Side-chain requirements for an antibody Fv directed at a DUF4406 protein

The target is a bacterial DUF4406 domain-containing protein, and the sequence used here may represent only one domain of it. The site takes in helical surface, a short strand and the loop leading into that strand, together with the nearby N-terminus. The binder is an antibody Fv of 231 residues. All structures and binding effects are computed rather than measured, and they may be mistaken.

Target sequence: MKIYIAGKITKCLNFKAKFGAAEEKLCAEGHIVMNPAVLPGRFDFDDYMHICYAMIDVCDAVYFLDNWQDSRGAKLEMEYSIASGKMVLFEAMQAENLGNMMI

Starting design: VH: QVQLQESGPGLVKPSETLSLTCSVSGGSIKFAKLTWIRQPPGKGLEWVGYIESSGFTNYNPSLKSRITISVAPSKNHFSLELTSMTAADTAVYYCARREQKDGKYKEYWGQGTLVTVSS VL: DIVMTQSPVSLPVTPGEPASISCNSSQSLLRRNGRSGLDWYLQKPGQSPKLMIYLASRRDFGVPDRFSGSGSGTDFTLKISRVEAEDVGVYYCMQDLGGTWTFGPGTRVDIK

Backbone model:
């Protein structure tokens, strides 16, 4: 699939590493990955959203990092992905999911 | 060839919970919208909801408080629970799988199963 | 909530003649990329529904080219260029704006 990565960039010190790790995982699974963390800095919010919506438009799915709910941009991308009929994927939650997996 | 099969009780008492399972063969449930649709006898189609294998769900707002859709990835199944059944819930229940890739859809439906709500 | 309407309610046809079915939504189904989230289904007698047209105008795999979809935004049309006996059944439009799906009330197509 073609997959766009959504997550927190603003006020996230390690965002390039988090997006990069997700990209590596998804590429290893045989997907084509659209990683917005490679975009240059210093564009305003509206310009980033315009570019990112176009990236989502050409993808099959959007993969949400576990910090996505702390990001205004990622929350808007969630709404946009649903409205555009895209598949919604989530990064696995770590500690909270271990109890469920042991059943 | 992908095939879907609904299974569950054909008769449910009022106020009880309907539980249906959709078995998928010939293809994975991953990367798809795993959907329930119902059709009261002689009436039109009504969407119940869908789940994606990630656990992401979307439900019909008119039914939302009564619906639980879940996946069992290890069994390649997904299921519907609909609580507080009434006569208005008597319908043929279909499961369906929609995959989309490169802007193209692939969609498969089960044969449907009649669920009757009666005393 | 989005209200879907279809016309006509019932459409008697003669084999070999064209047919046209309309679908209207109470809100625009137009997406940013210029596509509309509108699908068409056919339910033949005694069968499960089958996807015919998606994104207003794209034919599903195996759907004959006598079926075509058109329209954008709020008004959509399904056309059959030459009706065949196997085309009888109920045609439903469906919208998926906002992630929830709504079917239209259906148009019954029968041979005269």
């Amino acid at each position: 699939m073609k997959i766009y990565i959504a997550g927190k960039i603003t006020k996230c010190l390690n965002f390039k590493a988090k997006f990069g790790a997700a990209e590596e995982k998804l590429c290893a699974e045989g997907h084509i990955v659209m990683n917005p963390a490679v975009l240059p800095g210093r564009f305003d919010f509206d310009d980033y959203m315009h570019i990112c919506y176009a990236m989502i438009d050409v993808c099959d799915a959007v993969y949400f990092l576990d910090n996505w709910q702390d990001s205004r941009g990622a929350k808007l991308e969630m709404e946009y992905s649903i409205a555009s009929g895209k598949m919604v994927l989530f990064e696995a939650m770590q500690a909270e999911n271990l109890g469920n997996m042991m059943i | 060839q992908v095939q879907l099969q609904e299974s569950g009780p054909g008769l449910v008492k009022p106020s009880e919970t309907l539980s249906l399972t959709c078995s998928v063969s010939g293809g994975s449930i991953k990367f798809a919208k795993l959907t329930w649709i119902r059709q009261p006898p002689g009436k039109g189609l009504e969407w119940v909801g869908y789940i994606e294998s990630s656990g992401f769900t979307n439900y019909n707002p008119s039914l939302k408080s009564r619906i639980t859709i879940s996946v069992a990835p290890s069994k390649n199944h997904f299921s519907l629970e609909l609580t507080s059944m009434t006569a208005a819930d008597t319908a043929v229940y279909y499961c369906a799988r929609r995959e989309q890739k490169d802007g193209k859809y692939k969609e498969y439906w089960g044969q449907g199963t009649l669920v009757t709500v009666s005393s | 909530d989005i209200v879907m309407t279809q016309s006509p309610v019932s459409l008697p046809v003669t084999p070999g003649e064209p047919a046209s079915i309309s679908c209207n939504s109470s809100q625009s189904l137009l997406r940013r990329n210029g596509r509309s989230g509108l699908d068409w289904y056919l339910q033949k007698p005694g069968q499960s529904p089958k996807l015919m047209i998606y994104l207003a105008s794209r034919r599903d795999f195996g759907v004959p080219d006598r079926f075509s979809g058109s329209g954008s935004g709020t008004d959509f049309t399904l056309k059959i260029s030459r009706v065949e006996a196997e085309d009888v059944g109920v045609y439903y439009c469906m919208q998926d704006l906002g992630g929830t799906w709504t079917f239209g009330p259906g148009t019954r197509v029968d041979i005269k």

Binder residues are marked VH or VL, and residues without a chain label belong to the target. Numbering is sequential along each chain and follows no antibody convention.

In the starting model, CDR-H2 lies against the target strand. VH E52 and VH S54 hydrogen-bond to the backbone of V88, while VH F56 rests against I82, V88 and F90. VH F31 covers M1 and L89, VH K33 and VH Q100 hydrogen-bond to the backbone of G85, and VH D102 forms a salt bridge with K2. CDR-L1 faces the helices through VL R31, VL R32 and VL N33. Each mutant is made from the best design so far, which at first is this starting design.

(1) The binder with VL R32->G and VL G98->L is predicted to be a far weaker hit than the starting design. VL R32 originally hydrogen-bonds to H50, lies against Y53 and Y80, and forms a salt bridge with D57. Glycine has no side chain to do any of this, while leucine adds bulk at a CDR-L3 position that only grazes I82 and A83. The mutant cannot be placed reliably on the target, and the effects of the two edits cannot be separated. Neither is kept.

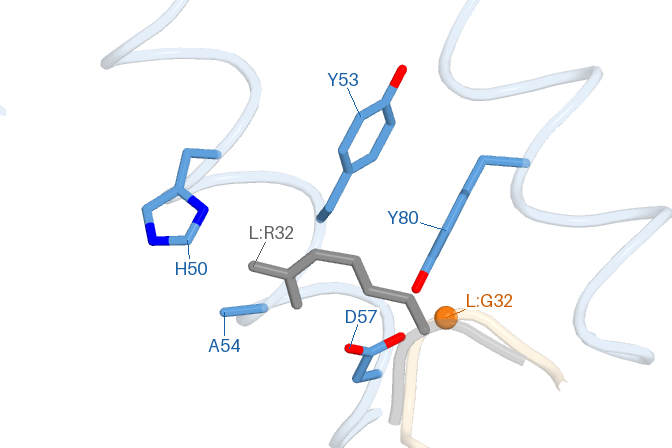
VL R32->G, laid onto the earlier pose, with the old side chain in gray, the new residue in orange and target H50, Y53, D57 and Y80 in blue. Each close-up shows one of several predicted models, with close polar atoms joined by dashes; the discussion ignores those that don't recur across predictions.

(2) Predicted binding after VL R32->L alone is sharply reduced, and again no dependable complex emerges. Leucine could in principle lie against the tyrosines, but it is shorter than arginine and can neither hydrogen-bond to H50 nor pair with D57. This patch therefore seems to need reach and polar character as well as nonpolar contact. The arginine stays.

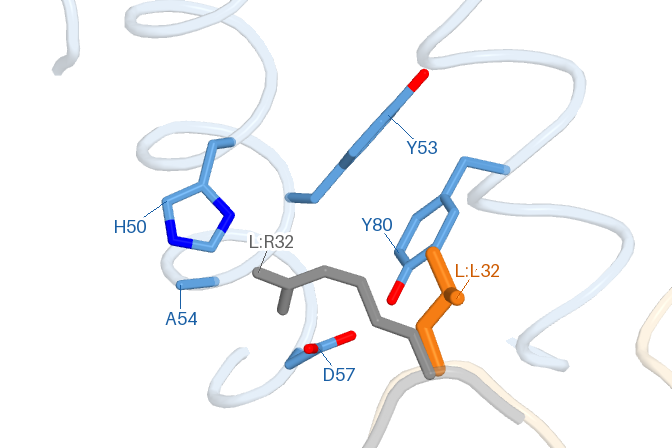
VL R32->L, superposed on the earlier pose, beside target H50, Y53, D57 and Y80.

(3) Next to the best design so far, the VH F31->L mutant is predicted to bind about equally well. Leucine in this CDR-H1 position touches M1 and L89 just as phenylalanine does, which suggests that these aliphatic residues do not require an aromatic partner. Elsewhere, the hydrogen bond from VH Q100 to G85 disappears without evident cost. The edit is not carried forward.

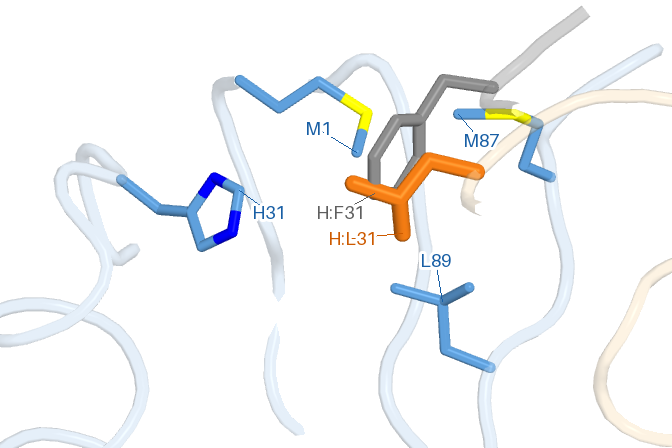
VH F31->L with target M1, H31, M87 and L89.

(4) Benchmarked against the best design so far, the VH Q100->Y mutant ranks far lower for predicted binding. The CDR-H3 glutamine hydrogen-bonds to the backbone of G85, whereas the tyrosine mutant has no trustworthy bound arrangement. Because mutant 3 loses the same bond harmlessly, a likelier cause is that a large, rigid ring fits poorly beside the target loop. Glutamine is retained.

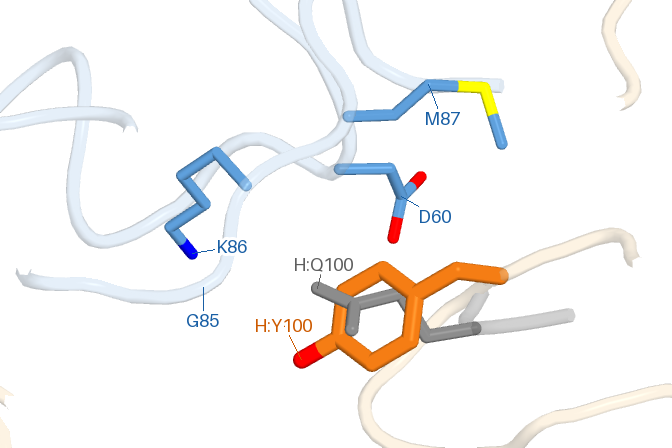
VH Q100->Y with target D60, G85, K86 and M87.

(5) Carrying VH K33->R, the binder is expected to bind much like the best design so far. The CDR-H1 lysine hydrogen-bonds to the G85 backbone and leans on M87, while arginine only skims G85, K86 and M87. VH Q100 exchanges its bond to G85 for contact with D60, and the backbone of VH Y59 gains a hydrogen bond to N100. These gains and losses may cancel, and the edit is not adopted.

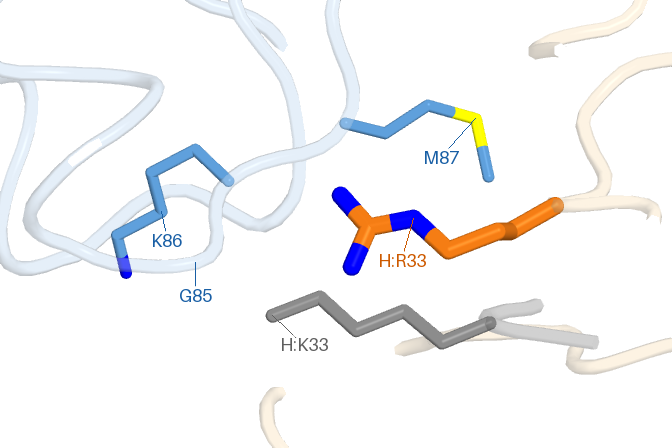
VH K33->R with target G85, K86 and M87.

(6) The binder with VL R31->H is predicted to be a stronger hit than the best design so far. Arginine at this CDR-L1 position contacts S84 and hydrogen-bonds to its backbone. Histidine also hydrogen-bonds to S84, and it spreads its contact over Y80, A83 and S84, although VL N33 loses touch with D57. A compact polar ring plausibly sits well against the end of this helix. The edit is carried forward.

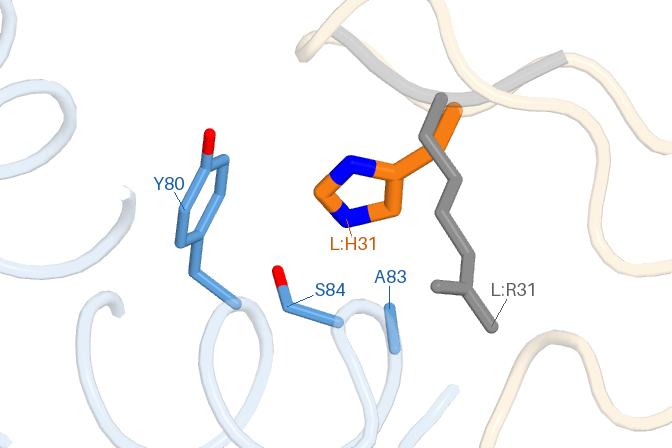
VL R31->H, with the old binder laid onto the new pose, beside target Y80, A83 and S84.

(7) Binding after VL H31->L is, by prediction, greatly reduced. Leucine is roughly the size of histidine but cannot reproduce its hydrogen bond to S84, and the mutant finds no reliable position on the target. Since both arginine and histidine donate a hydrogen bond here, nonpolar contact alone appears insufficient. Histidine remains.

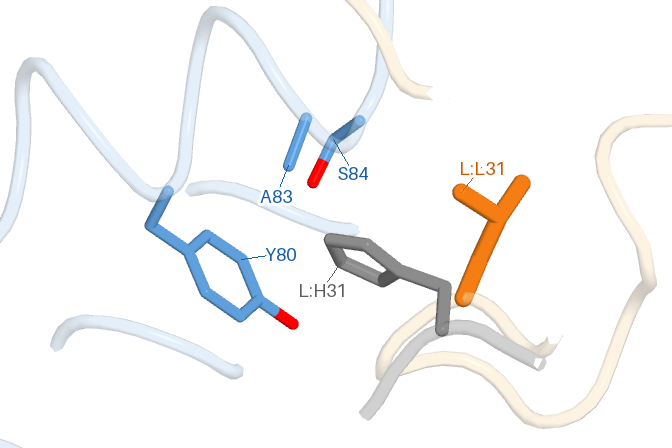
VL H31->L, laid onto the earlier pose, with target Y80, A83 and S84.

(8) Next to the best design so far, the VL L97->G mutant is predicted to bind better. This CDR-L3 residue makes only glancing contact with A83, whether it is leucine or glycine. The binder shifts on the target, however, so that VL H31 gains a hydrogen bond to the A83 backbone and gives up its packing against Y80 and S84. The benefit is probably indirect, with reduced bulk or a freer backbone letting the loops settle differently. VL G97 joins VL H31 in the best design so far.

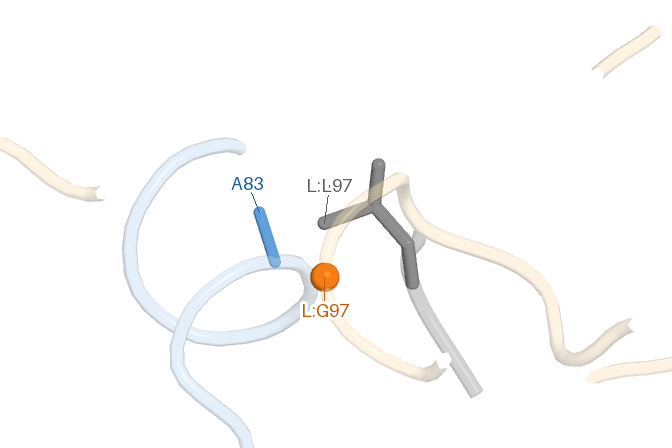
VL L97->G with target A83.

(9) Benchmarked against the best design so far, the VH F31->Y mutant ranks about equally for computed binding. In the current pose, phenylalanine touches the target's M1 and H31, whereas tyrosine touches M1 and L89. The added hydroxyl finds no hydrogen-bonding partner on the target. Together with mutant 3, this suggests a tolerant position that accepts various sizeable, largely nonpolar side chains. Phenylalanine is kept.

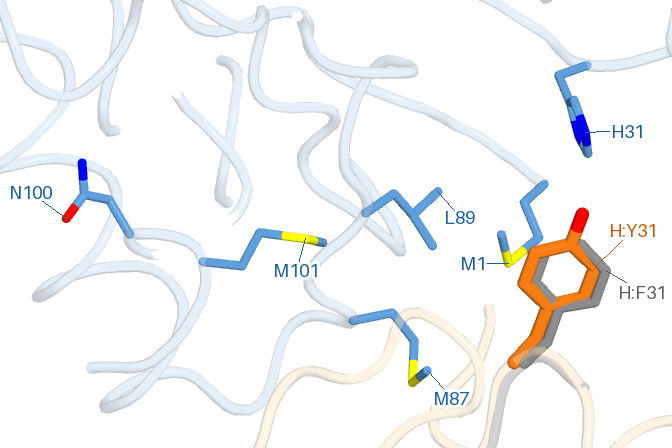
VH F31->Y with target M1, H31, M87 and L89.

(10) Carrying VL H31->N, the binder is expected to bind far worse than the best design so far. Histidine lies against A83 and hydrogen-bonds to its backbone, but with asparagine no credible complex is obtained. Asparagine can also donate a hydrogen bond, so that ability is evidently not enough. The position may need a donor combined with the greater reach and broad, flat surface of histidine or arginine. The edit is discarded.

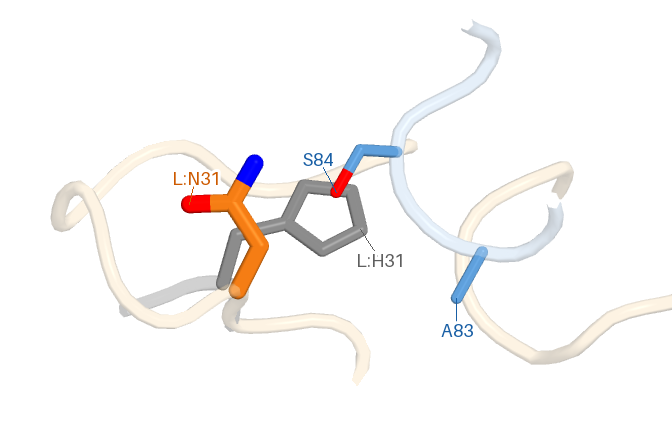
VL H31->N, superposed on the earlier pose, with target A83 and S84.

(11) The binder with VH K30->R is predicted to be a hit comparable to the best design so far. Neither side chain makes a persistent contact with the target from this CDR-H1 position, and the positive charge is conserved, so little would be expected to change. Lysine stays.

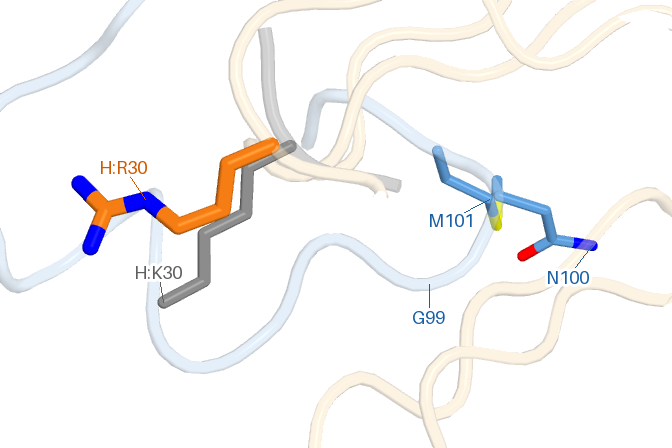
VH K30->R with target G99, N100 and M101.

(12) Predicted binding after the paired edits VL H31->R and VL G99->P is improved. The restored arginine trades histidine's interactions with A83 for contact with S84 and a hydrogen bond to its backbone. In CDR-L3, glycine brushes I82 and A83, while proline brushes only I82. The pose shifts: VH K33 gains a hydrogen bond to the K86 backbone, VH S54 meets F90, and VH Q100 stops packing against G85. Proline restricts the backbone and may hold the loop in a useful shape, but this mutant alone cannot assign credit to either edit. Both are carried forward.

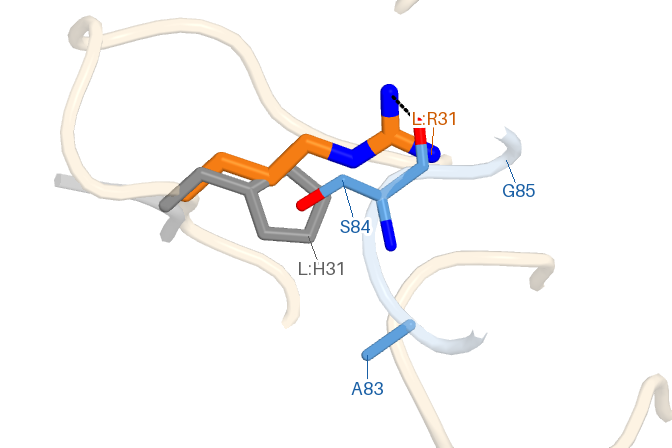
VL H31->R with target A83, S84 and G85.

(13) Next to the best design so far, the mutant with VH K33->F and VH E52->Q is predicted to bind worse. Phenylalanine rests on M87 and gives up the lysine's contact with G85 and its hydrogen bond to the K86 backbone. VH Q100 also loses its bond to G85. In CDR-H2, glutamine preserves the glutamate's contact with M87 and its hydrogen bond to the V88 backbone. The visible losses cluster at the target loop, although either edit could be responsible for the decline. Neither is kept.

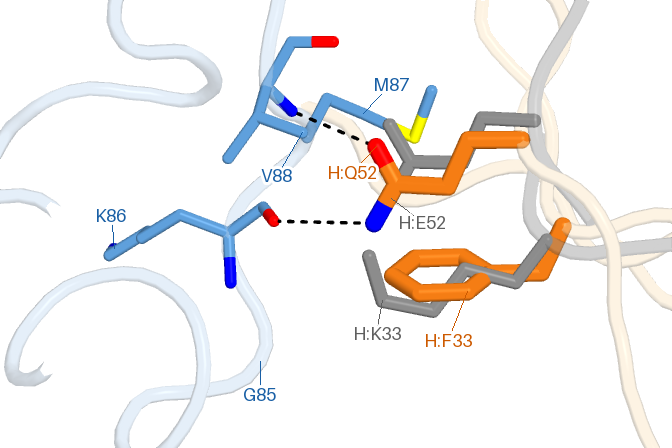
VH E52->Q and VH K33->F with target G85, K86, M87 and V88.

(14) Benchmarked against the best design so far, the VL P99->G mutant ranks far lower for modelled binding. This reversal leaves VL R31 in place and so isolates the proline as important in this background. The contacts hardly explain so large an effect: glycine grazes A83 as well as I82, and VH S54 parts from F90. An influence on the shape or rigidity of CDR-L3 is a reasonable inference. Proline is retained.

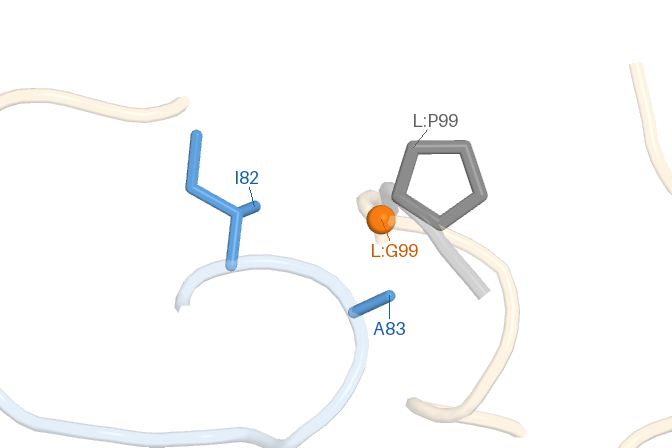
VL P99->G with target I82 and A83.

(15) Carrying VH E52->Q alone, the binder is expected to bind far worse than the best design so far. Glutamine keeps the contact with M87 and the bond to the V88 backbone, and even adds packing against V88. However, VH K33 moves onto M87, losing its contact with G85 and its bond to K86, and a regained salt bridge between VL R32 and D57 does not compensate. The glutamate's negative charge may help to hold the lysine toward the target loop, a role that a neutral amide would fill poorly. Glutamate stays.

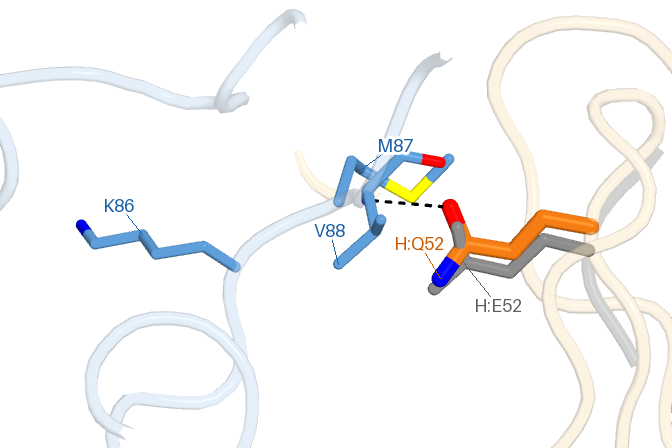
VH E52->Q with target K86, M87 and V88.

(16) The binder with VH K33->F and VL P99->G is predicted to be a weaker hit than the best design so far. Phenylalanine again replaces the lysine's interactions at G85 and K86 with contact on M87, and glycine lightly touches A83 and I103 in addition to I82. VH Q100 loses its bond to G85, while VH F31 gains contact with M87 and VH E52 with V88. The decline is milder than for VL P99->G alone, just as mutant 13 fares less badly than VH E52->Q alone. VH F33 may therefore cushion both losses, although it is never examined by itself. Neither edit is adopted.

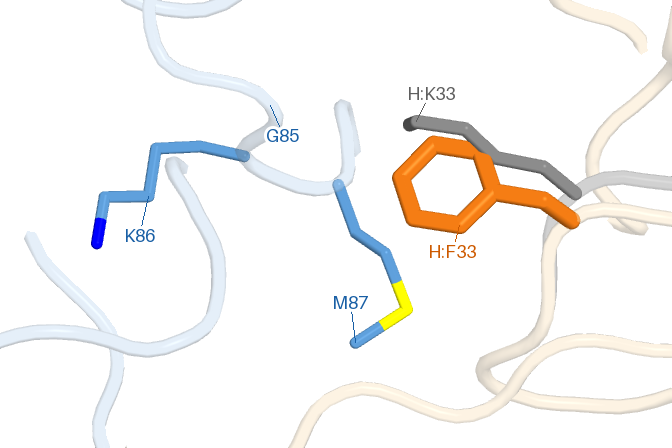
VH K33->F with target G85, K86 and M87.

The best design overall is mutant 12, which is predicted to bind far better than the starting design and has a confidently modelled interface. Because VL position 31 returns to arginine, it differs from the start only by VL L97->G and VL G99->P.

Final design: VH: QVQLQESGPGLVKPSETLSLTCSVSGGSIKFAKLTWIRQPPGKGLEWVGYIESSGFTNYNPSLKSRITISVAPSKNHFSLELTSMTAADTAVYYCARREQKDGKYKEYWGQGTLVTVSS VL: DIVMTQSPVSLPVTPGEPASISCNSSQSLLRRNGRSGLDWYLQKPGQSPKLMIYLASRRDFGVPDRFSGSGSGTDFTLKISRVEAEDVGVYYCMQDGGPTWTFGPGTRVDIK

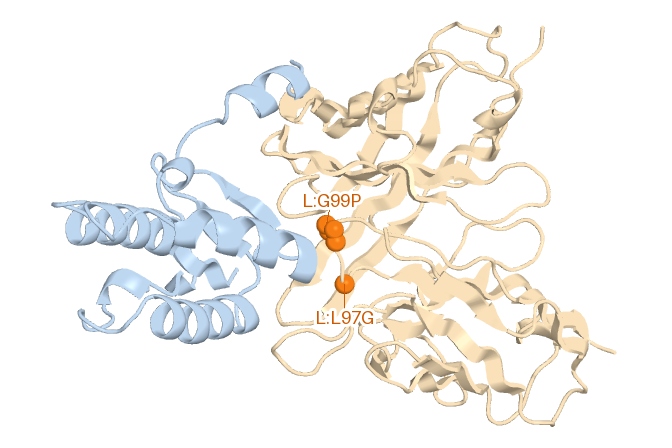
The whole final complex, with the target in pale blue, the binder in pale orange and the side chains that differ from the start as orange spheres.

Taken together, the predictions favor a binder that hydrogen-bonds to the target backbone between S84 and V88, here through VL R31, VH Q100, VH K33, VH E52 and VH S54. They favor glutamate over glutamine at VH position 52, arginine or histidine at VL position 31, and arginine at VL position 32 against H50, Y53 and Y80. In CDR-L3 they favor VL G97 and VL P99, which scarcely touch the target and probably act through loop shape and the seating of the binder. There is more latitude at VH position 31, where phenylalanine, leucine and tyrosine all serve against M1, and at VH positions 30 and 33, where arginine matches lysine in the backgrounds tried.

The final model also places VH F56 against I82, V88 and F90, and pairs VH D102 with K2. VH G55, VH T57 and the framework stretch from VH S70 to VH P73 meet the target's N100 to M102. None of these binder positions is varied, so their preferences remain open. The changes that the predictions argue against are leucine at VL position 32, leucine or asparagine at VL position 31, a bulky tyrosine at VH position 100, loss of the charge at VH E52, and a return from proline to flexible glycine at VL position 99.